Fitting a helical minibinder to ribosomal protein bL25

A surface that mixes positive charge with exposed hydrophobic groups poses two problems: a binder must cover the nonpolar patches, and it must give partners to the polar groups it shields from water. The site considered here, on large ribosomal subunit protein bL25 from Tolumonas auensis, is such a surface, with strands bordered by lysines and arginines.

The target sequence is: MSFTFQTEVRADLGKGASRRLRRAEQVPAILYGAGQEAVSLVLDHNKVITAQQEAAFYSEVLTLVVDGKEVKVKVAAVQRHPVKPKVVHLDFIRA

The starting binder, 69 residues long, is: GPAEEAARRSLAAMRERFRRMKEGASEEEIIALIREAYDLILQQGDEDSPIVAEIYDTADDALEFLLAQ

The predicted pose of the binder on its target:
Amino acid sequence: MSFTFQTEVRADLGKGASRRLRRAEQVPAILYGAGQEAVSLVLDHNKVITAQQEAAFYSEVLTLVVDGKEVKVKVAAVQRHPVKPKVVHLDFIRA
Amino acid sequence: GPAEEAARRSLAAMRERFRRMKEGASEEEIIALIREAYDLILQQGDEDSPIVAEIYDTADDALEFLLAQ
């Protein structure tokens, strides 16, 4: 199974921004690695929750669409609520 | 209560680390601090508490600093 996620480069930054994303059912993420600059991204929470149920999400190379371009990544970290079906933050490392 | 006090100590330590990081931290160190902030948020029982709001703001401050590098 292959995963492709639509993302938006995060436009709402600064104080309170992450809380606003939480209210909008969006998940903040950081994309980094491969000697390139870090990029702050926003993903749809429902898509993330569905995908993270599969073991392949954590083990395989995934595709992120960033500004219309496909970027190959691996999940580097997931900050997930231990009980509720909620992800609060993700790290992606360039593959 | 004691849980709230522990969270405030953790936040204060995190903010002190961030203050020092502004003098010369690597990207990896700042990313790790952001991760720790979200882990601390997840340890709190009340998502709407003032301490959680402050931790979110610290994470956002660190992110803004990272992106300005």

All structures and outcomes here are computed by a structure prediction model rather than measured, and real binding may differ. Each mutant is compared with the parent sequence, meaning the best design so far. Mutated residues always belong to the binder, and the partners they contact belong to the target.

The first mutant has leucine in place of Arg35 and glycine in place of Leu42, both in helix 2. Arg35 hydrogen-bonds to the target's Tyr32 and forms a salt bridge with Asp91, while Leu42 rests against Gln79, Arg80, His81 and Val88. Predicted binding is far weaker. Leu35 touches Asp91 without pairing its charge, and Gly42 hardly reaches the target. Glycine removes packing and tends to destabilize helices, but neither mutation is tested alone.

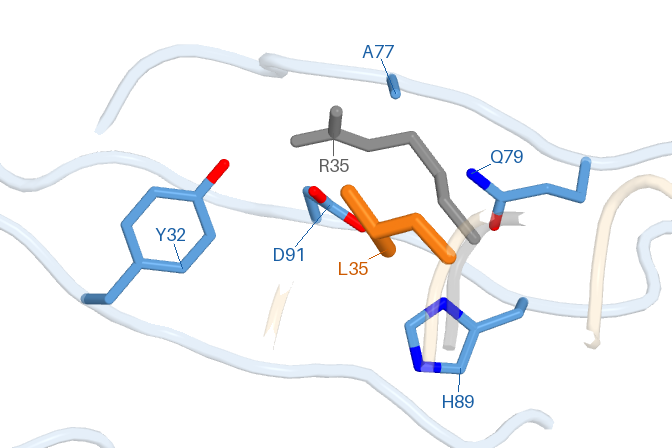
Leucine in place of Arg35 near target Tyr32 and Asp91, with the old side chain gray, the new one orange and target residues blue. Each close-up shows one of several predicted models, with close polar atoms joined by dashes; some don't hold up in repeat predictions, and the text doesn't count them.

Leucine in place of Tyr38, also in helix 2, removes a ring that lies against the target's Gln79, Val88 and His89 and hydrogen-bonds to Ser18. This mutant underperforms badly in silico. Leu38 retains Gln79 and His89 but misses Val88 and Ser18, which suggests that it fills the space less well than tyrosine.

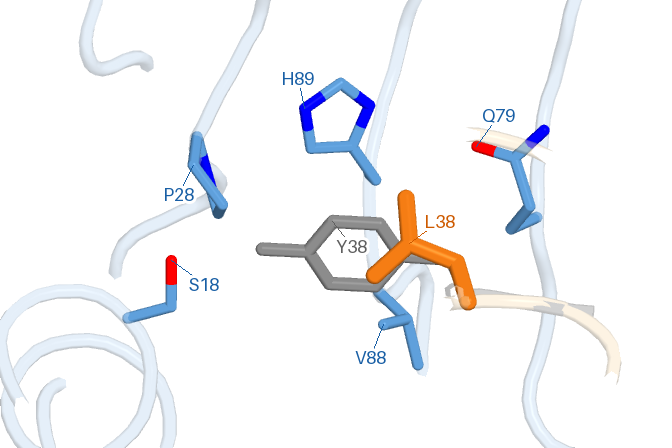
Leucine in place of Tyr38, with target Ser18, Gln79, Val88 and His89.

Glutamine in place of Leu42 brings a polar group to the target patch of Gln79, Arg80, His81 and Val88. The mutation is expected to help, and this becomes the parent sequence. Gln42 hydrogen-bonds to the backbone of Arg80, and the binder's Asp39 gains a bond to Gln79. These bonds may outweigh the lost packing.

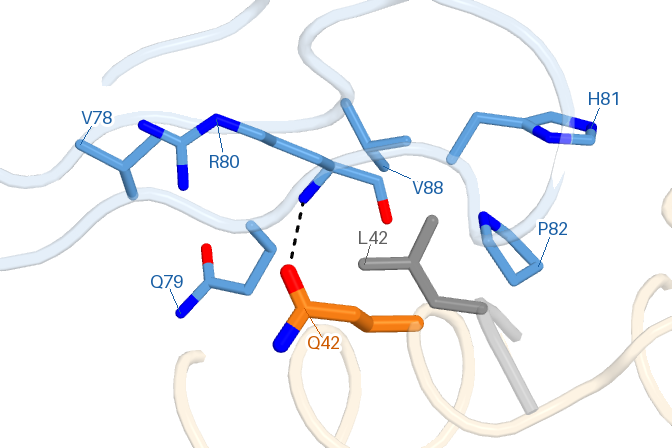
Glutamine in place of Leu42, with target Gln79, Arg80 and His81.

The next mutant combines glutamine in place of Glu23, leucine in place of Gln42 and alanine in place of Glu64. Glu23 has no lasting target contact, Gln42 bonds to the Arg80 backbone, and Glu64 only grazes Gly14. Predicted binding is weaker. Leu42 recovers its packing, but the hydrogen bonds to Arg80 and Gln79 disappear, a plausible part of the cost.

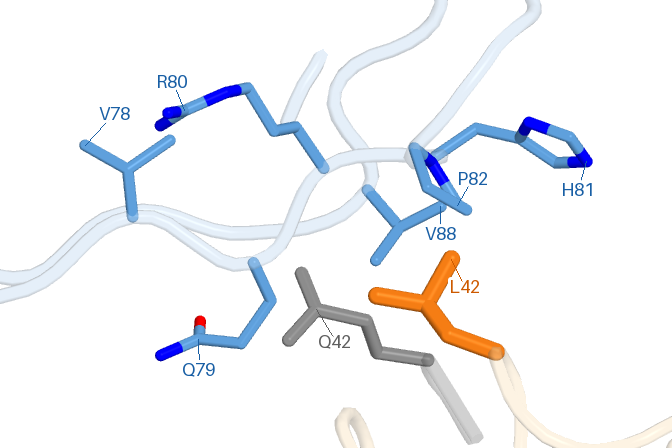
Leucine in place of Gln42, with target Gln79, Arg80, His81 and Val88.

Leucine in place of Gln42 and alanine in place of Glu64 now come with valine in place of Leu63, a helix 3 residue touching the target's Arg10, Leu13 and Ser40. This combination outperforms the parent in silico, and all three mutations are carried forward. Val63 sits against Leu13 and Ile30, while the binder's Asp60 gains contact with Leu13, and its Leu66 with Ile30. Comparison with the previous mutant points to valine seating the helix better, although the two also differ at position 23.

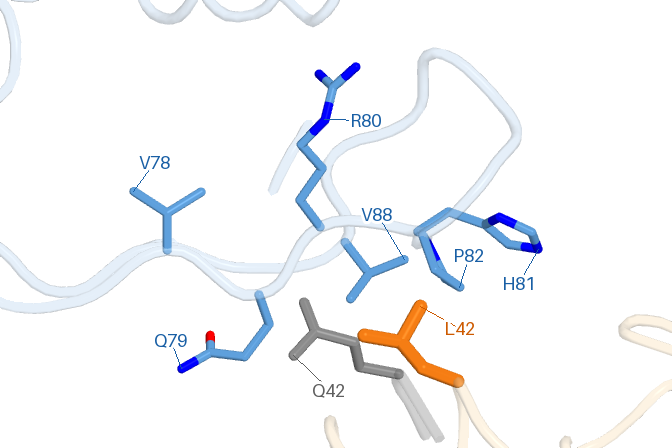
Leucine in place of Gln42, beside target residues Val78 to Pro82 and Val88.

Another mutant has alanine in place of Ile31, glutamine in place of Arg35 and aspartate in place of Tyr56. In the parent, Ile31 covers the target's Ile30 and Tyr32, Arg35 pairs with Asp91, and Tyr56 leans on Ser18. By the model, the mutant is less likely to bind. Gln35 hydrogen-bonds to Asp91 and Asp56 pairs with Arg22, but Ala31 misses Ile30 and the binder's Asp48 loses its own bridge to Arg22. The design may simply trade one salt bridge for another while giving up packing.

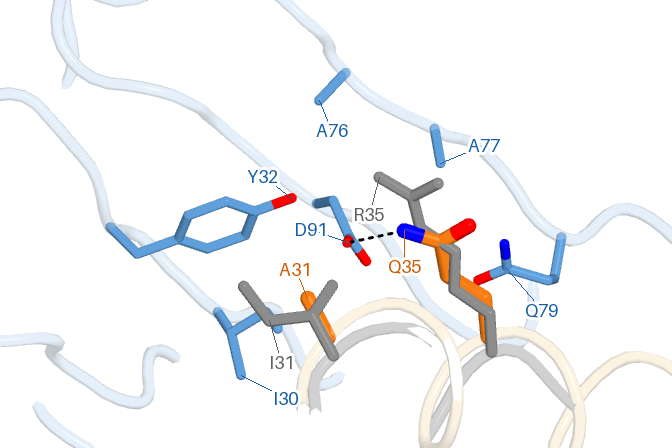
Glutamine in place of Arg35 and alanine in place of Ile31, with target Ile30, Tyr32 and Asp91.

Next come asparagine in place of Ile34, glutamine in place of Asp39 and glutamine in place of Asp48. Ile34 brushes the target's Ile30 and His89, Asp39 grazes Gln79, and Asp48, in a loop, forms a salt bridge with Arg22. Predicted binding is far weaker. The model cannot place this binder reliably, so contacts offer no explanation. Losing two negative charges near a basic site could matter, as could making a hydrophobic position polar.

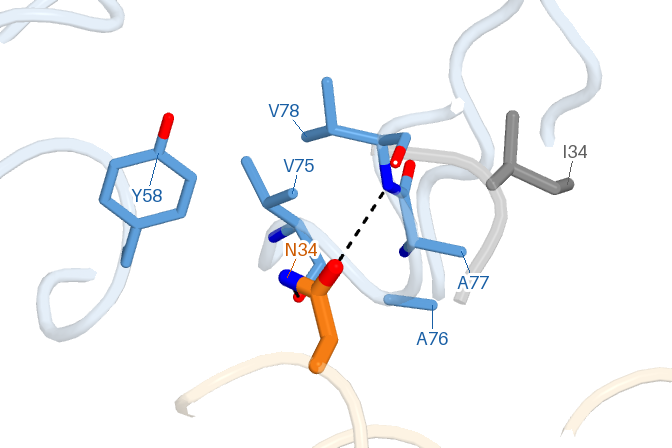
Asparagine in place of Ile34, with the old binder laid onto the new pose near target Tyr58 and Val75 to Val78.

Valine in place of Ile51 and valine in place of Ala62 alter helix 3 positions that make no persistent target contact. The mutant slightly outperforms the parent sequence in silico and replaces it. Neither valine engages the target, though the binder's Tyr56 now meets Arg22. Any benefit is presumably indirect.

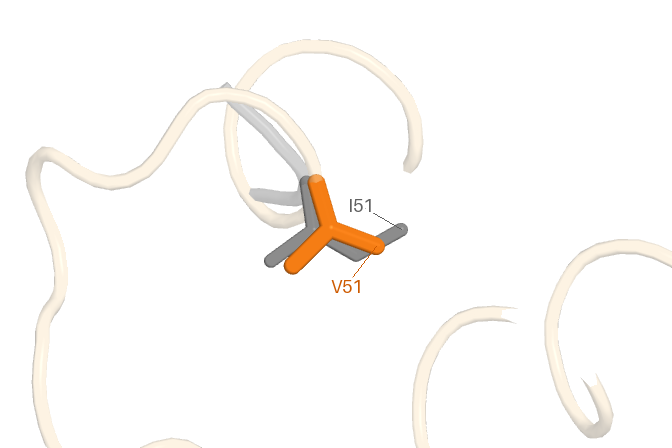
Valine in place of Ile51, with no target residue close enough to draw.

Glutamine in place of Glu23, now alone, changes a helix 1 residue outside the interface. Predicted binding is about the same, and the parent stays. Gln23 also remains clear of the target, and a regained hydrogen bond from the binder's Tyr38 to Ser18 brings no evident advantage.

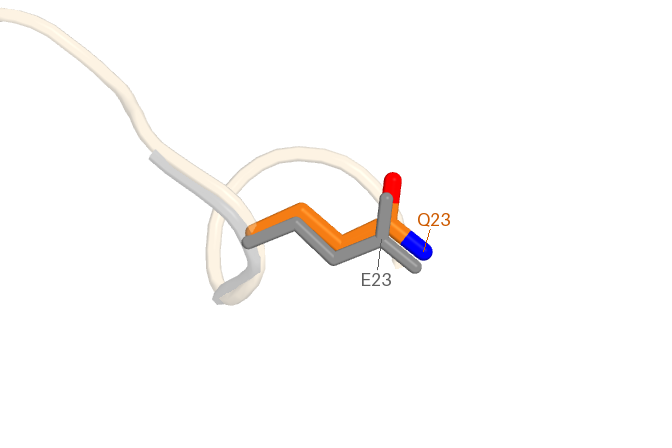
Glutamine in place of Glu23, with no target residue nearby.

Tryptophan in place of Tyr38 is combined with glutamine in place of Glu47 and threonine in place of Leu67. Tyr38 lies on the target's Gln79, Val88 and His89, Glu47 pairs with Lys84 and Lys86, and Leu67 covers Ala38, Val39 and Ser40. Together the mutations are expected to hurt greatly. Trp38 and Thr67 keep the same partners, while Gln47 loses both salt bridges and touches Pro82. The lost charge is a likely contributor, though the bulkier ring may also disturb neighboring packing.

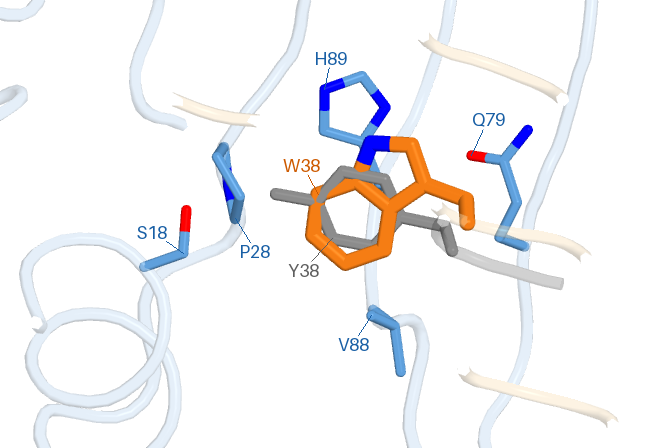
Tryptophan in place of Tyr38, with target Gln79, Val88 and His89.

Leucine in place of Val63 restores the original residue where valine contacts the target's Leu13 and Ile30. The mutant underperforms slightly in silico. Leu63 exchanges Ile30 for Ser40, and the contacts of Asp60 with Leu13 and Leu66 with Ile30 vanish. This single mutation supports the inference that the shorter side chain lets its neighbors settle onto the target.

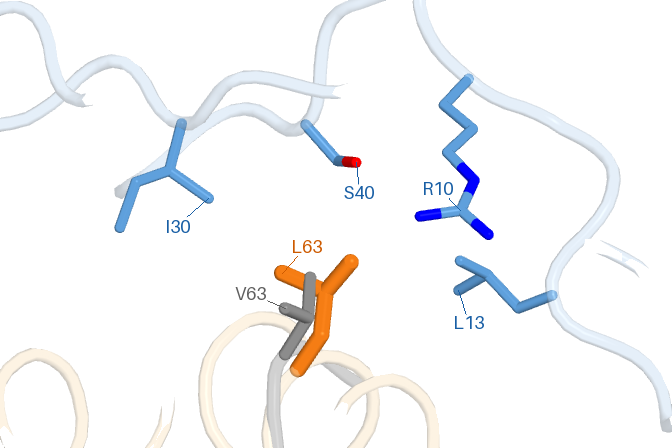
Leucine in place of Val63, with target Leu13, Ile30 and Ser40.

Threonine in place of Asp60 removes a side chain that pairs with the target's Arg10, hydrogen-bonds to Ser18 and touches Leu13. The prediction hardly moves, and aspartate is retained. Thr60 hydrogen-bonds to both Arg10 and Ser18, so a neutral polar group apparently suffices.

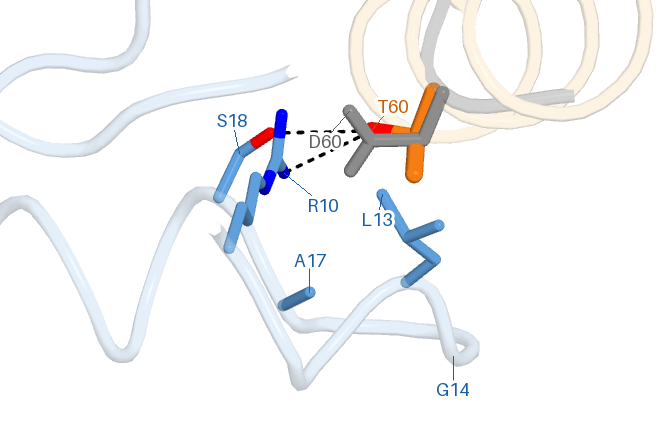
Threonine in place of Asp60, with target Arg10, Leu13 and Ser18.

A further mutant carries leucine in place of Ile34 and histidines in place of Tyr56 and Asp57. Ile34 skims the target's Ile30 and His89, Tyr56 rests on Ser18 and Arg22, and Asp57 touches Lys15 and bonds to the Gly16 backbone. Predicted binding is weaker. Leu34 packs more fully and His56 hydrogen-bonds to Ser18 and Arg22, but His57 trades its partners for Gly14, and the binder's Asp60 loses its bond to Ser18. A less favorable seating of helix 3 may be responsible.

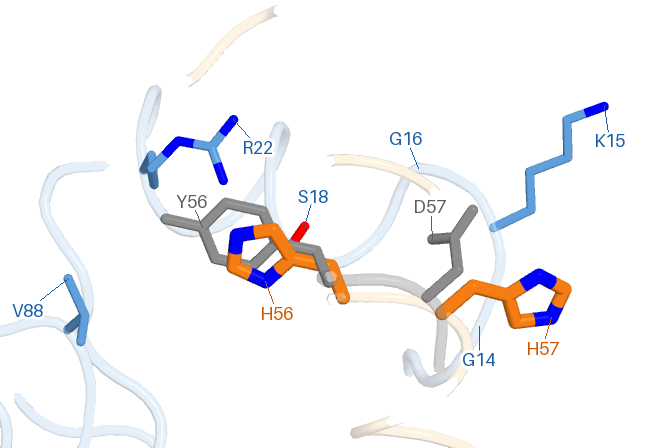
Histidines in place of Tyr56 and Asp57, with target Gly14 to Gly16, Ser18 and Arg22.

Phenylalanine in place of Arg35 removes the bonds to the target's Tyr32 and Asp91. By the model, this mutant is about as likely to bind as the parent, which is kept. The ring lies against Ala77 and Gln79, and its backbone hydrogen-bonds to Gln79. These contacts seem to compensate for the salt bridge.

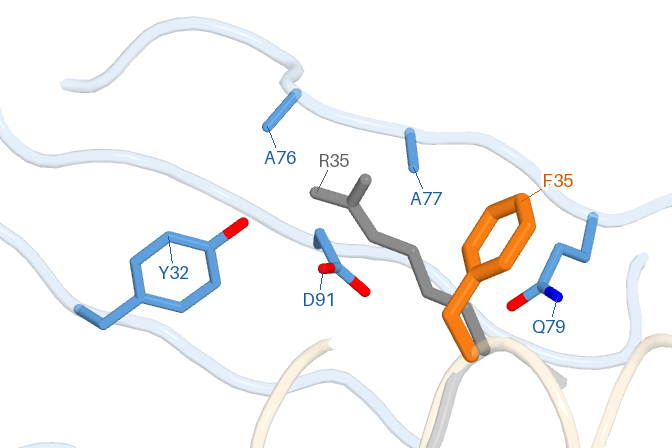
Phenylalanine in place of Arg35, with target Tyr32, Ala77, Gln79 and Asp91.

Glutamate in place of Asp61 and serine in place of Ala68 affect helix 3 residues with no regular target partner. Predicted binding is essentially unchanged, and neither is adopted. The new side chains also find no partner, which probably explains the result.

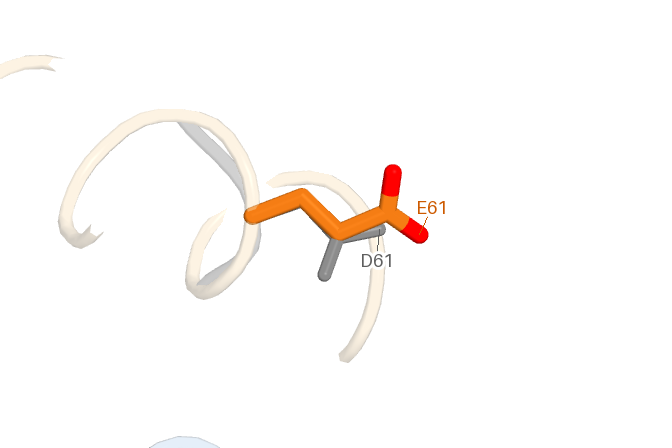
Glutamate in place of Asp61, with no target residue within drawing range.

Asparagine in place of Arg35, leucine in place of Asp57 and glutamine in place of Asp60 neutralize residues that bond to the target's Asp91, Gly16 and Arg10, respectively. The mutant roughly matches the parent in silico and is not carried forward. Leu57 makes only glancing contact, but Asn35 hydrogen-bonds to Gln79 and Asp91, and Gln60 to Arg10, Ser18 and nearby backbone. Hydrogen bonds appear to stand in for the charge pairs.

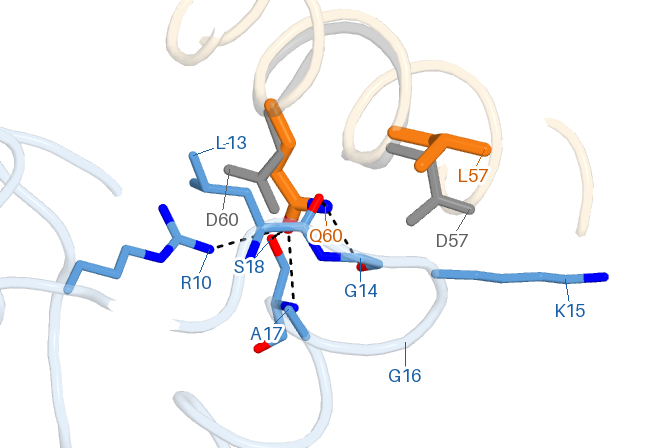
Glutamine in place of Asp60 and leucine in place of Asp57, with target Arg10 and Leu13 to Ser18.

The best design overall has valines in place of Ile51, Ala62 and Leu63, and alanine in place of Glu64. Its predicted binding is far stronger than that of the start, and its interface is modelled with confidence.

Its sequence is: GPAEEAARRSLAAMRERFRRMKEGASEEEIIALIREAYDLILQQGDEDSPVVAEIYDTADDVVAFLLAQ

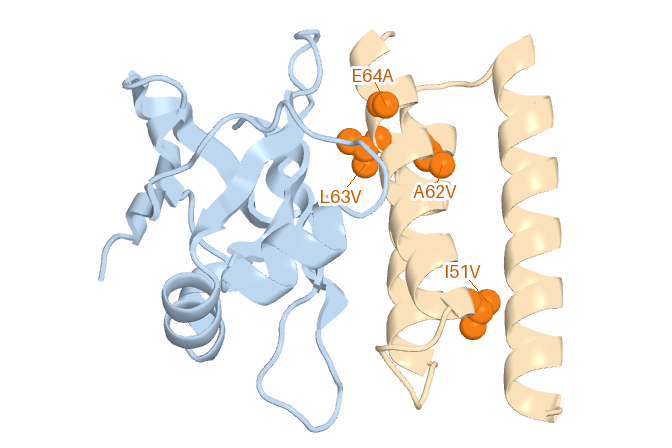
The whole final complex, with the target pale blue, the binder pale orange and side chains that differ from the start as orange spheres.

The predictions favor a binder that lays two helices across this site. On helix 2, they favor tyrosine at position 38, against the target's Gln79, Val88 and His89, flanked by a hydrophobic Ile31 and by leucine or glutamine at 42. On helix 3, they modestly prefer a compact valine at 63 against the target's Leu13 and Ile30, with the binder's Leu66 and Leu67 covering the adjacent strands. Binder positions 35 and 60 are more tolerant: 35 accepts aromatic packing or hydrogen bonding, and 60 accepts polar side chains that reach the target's Arg10 and Ser18.

The clearest thing to avoid is leucine at binder position 38. Evidence from combined mutations, which is less certain, also argues against glycine at 42, and for keeping Ile34, Tyr56 and the acidic loop residues Glu47 and Asp48, which meet the target's Lys84, Lys86 and Arg22.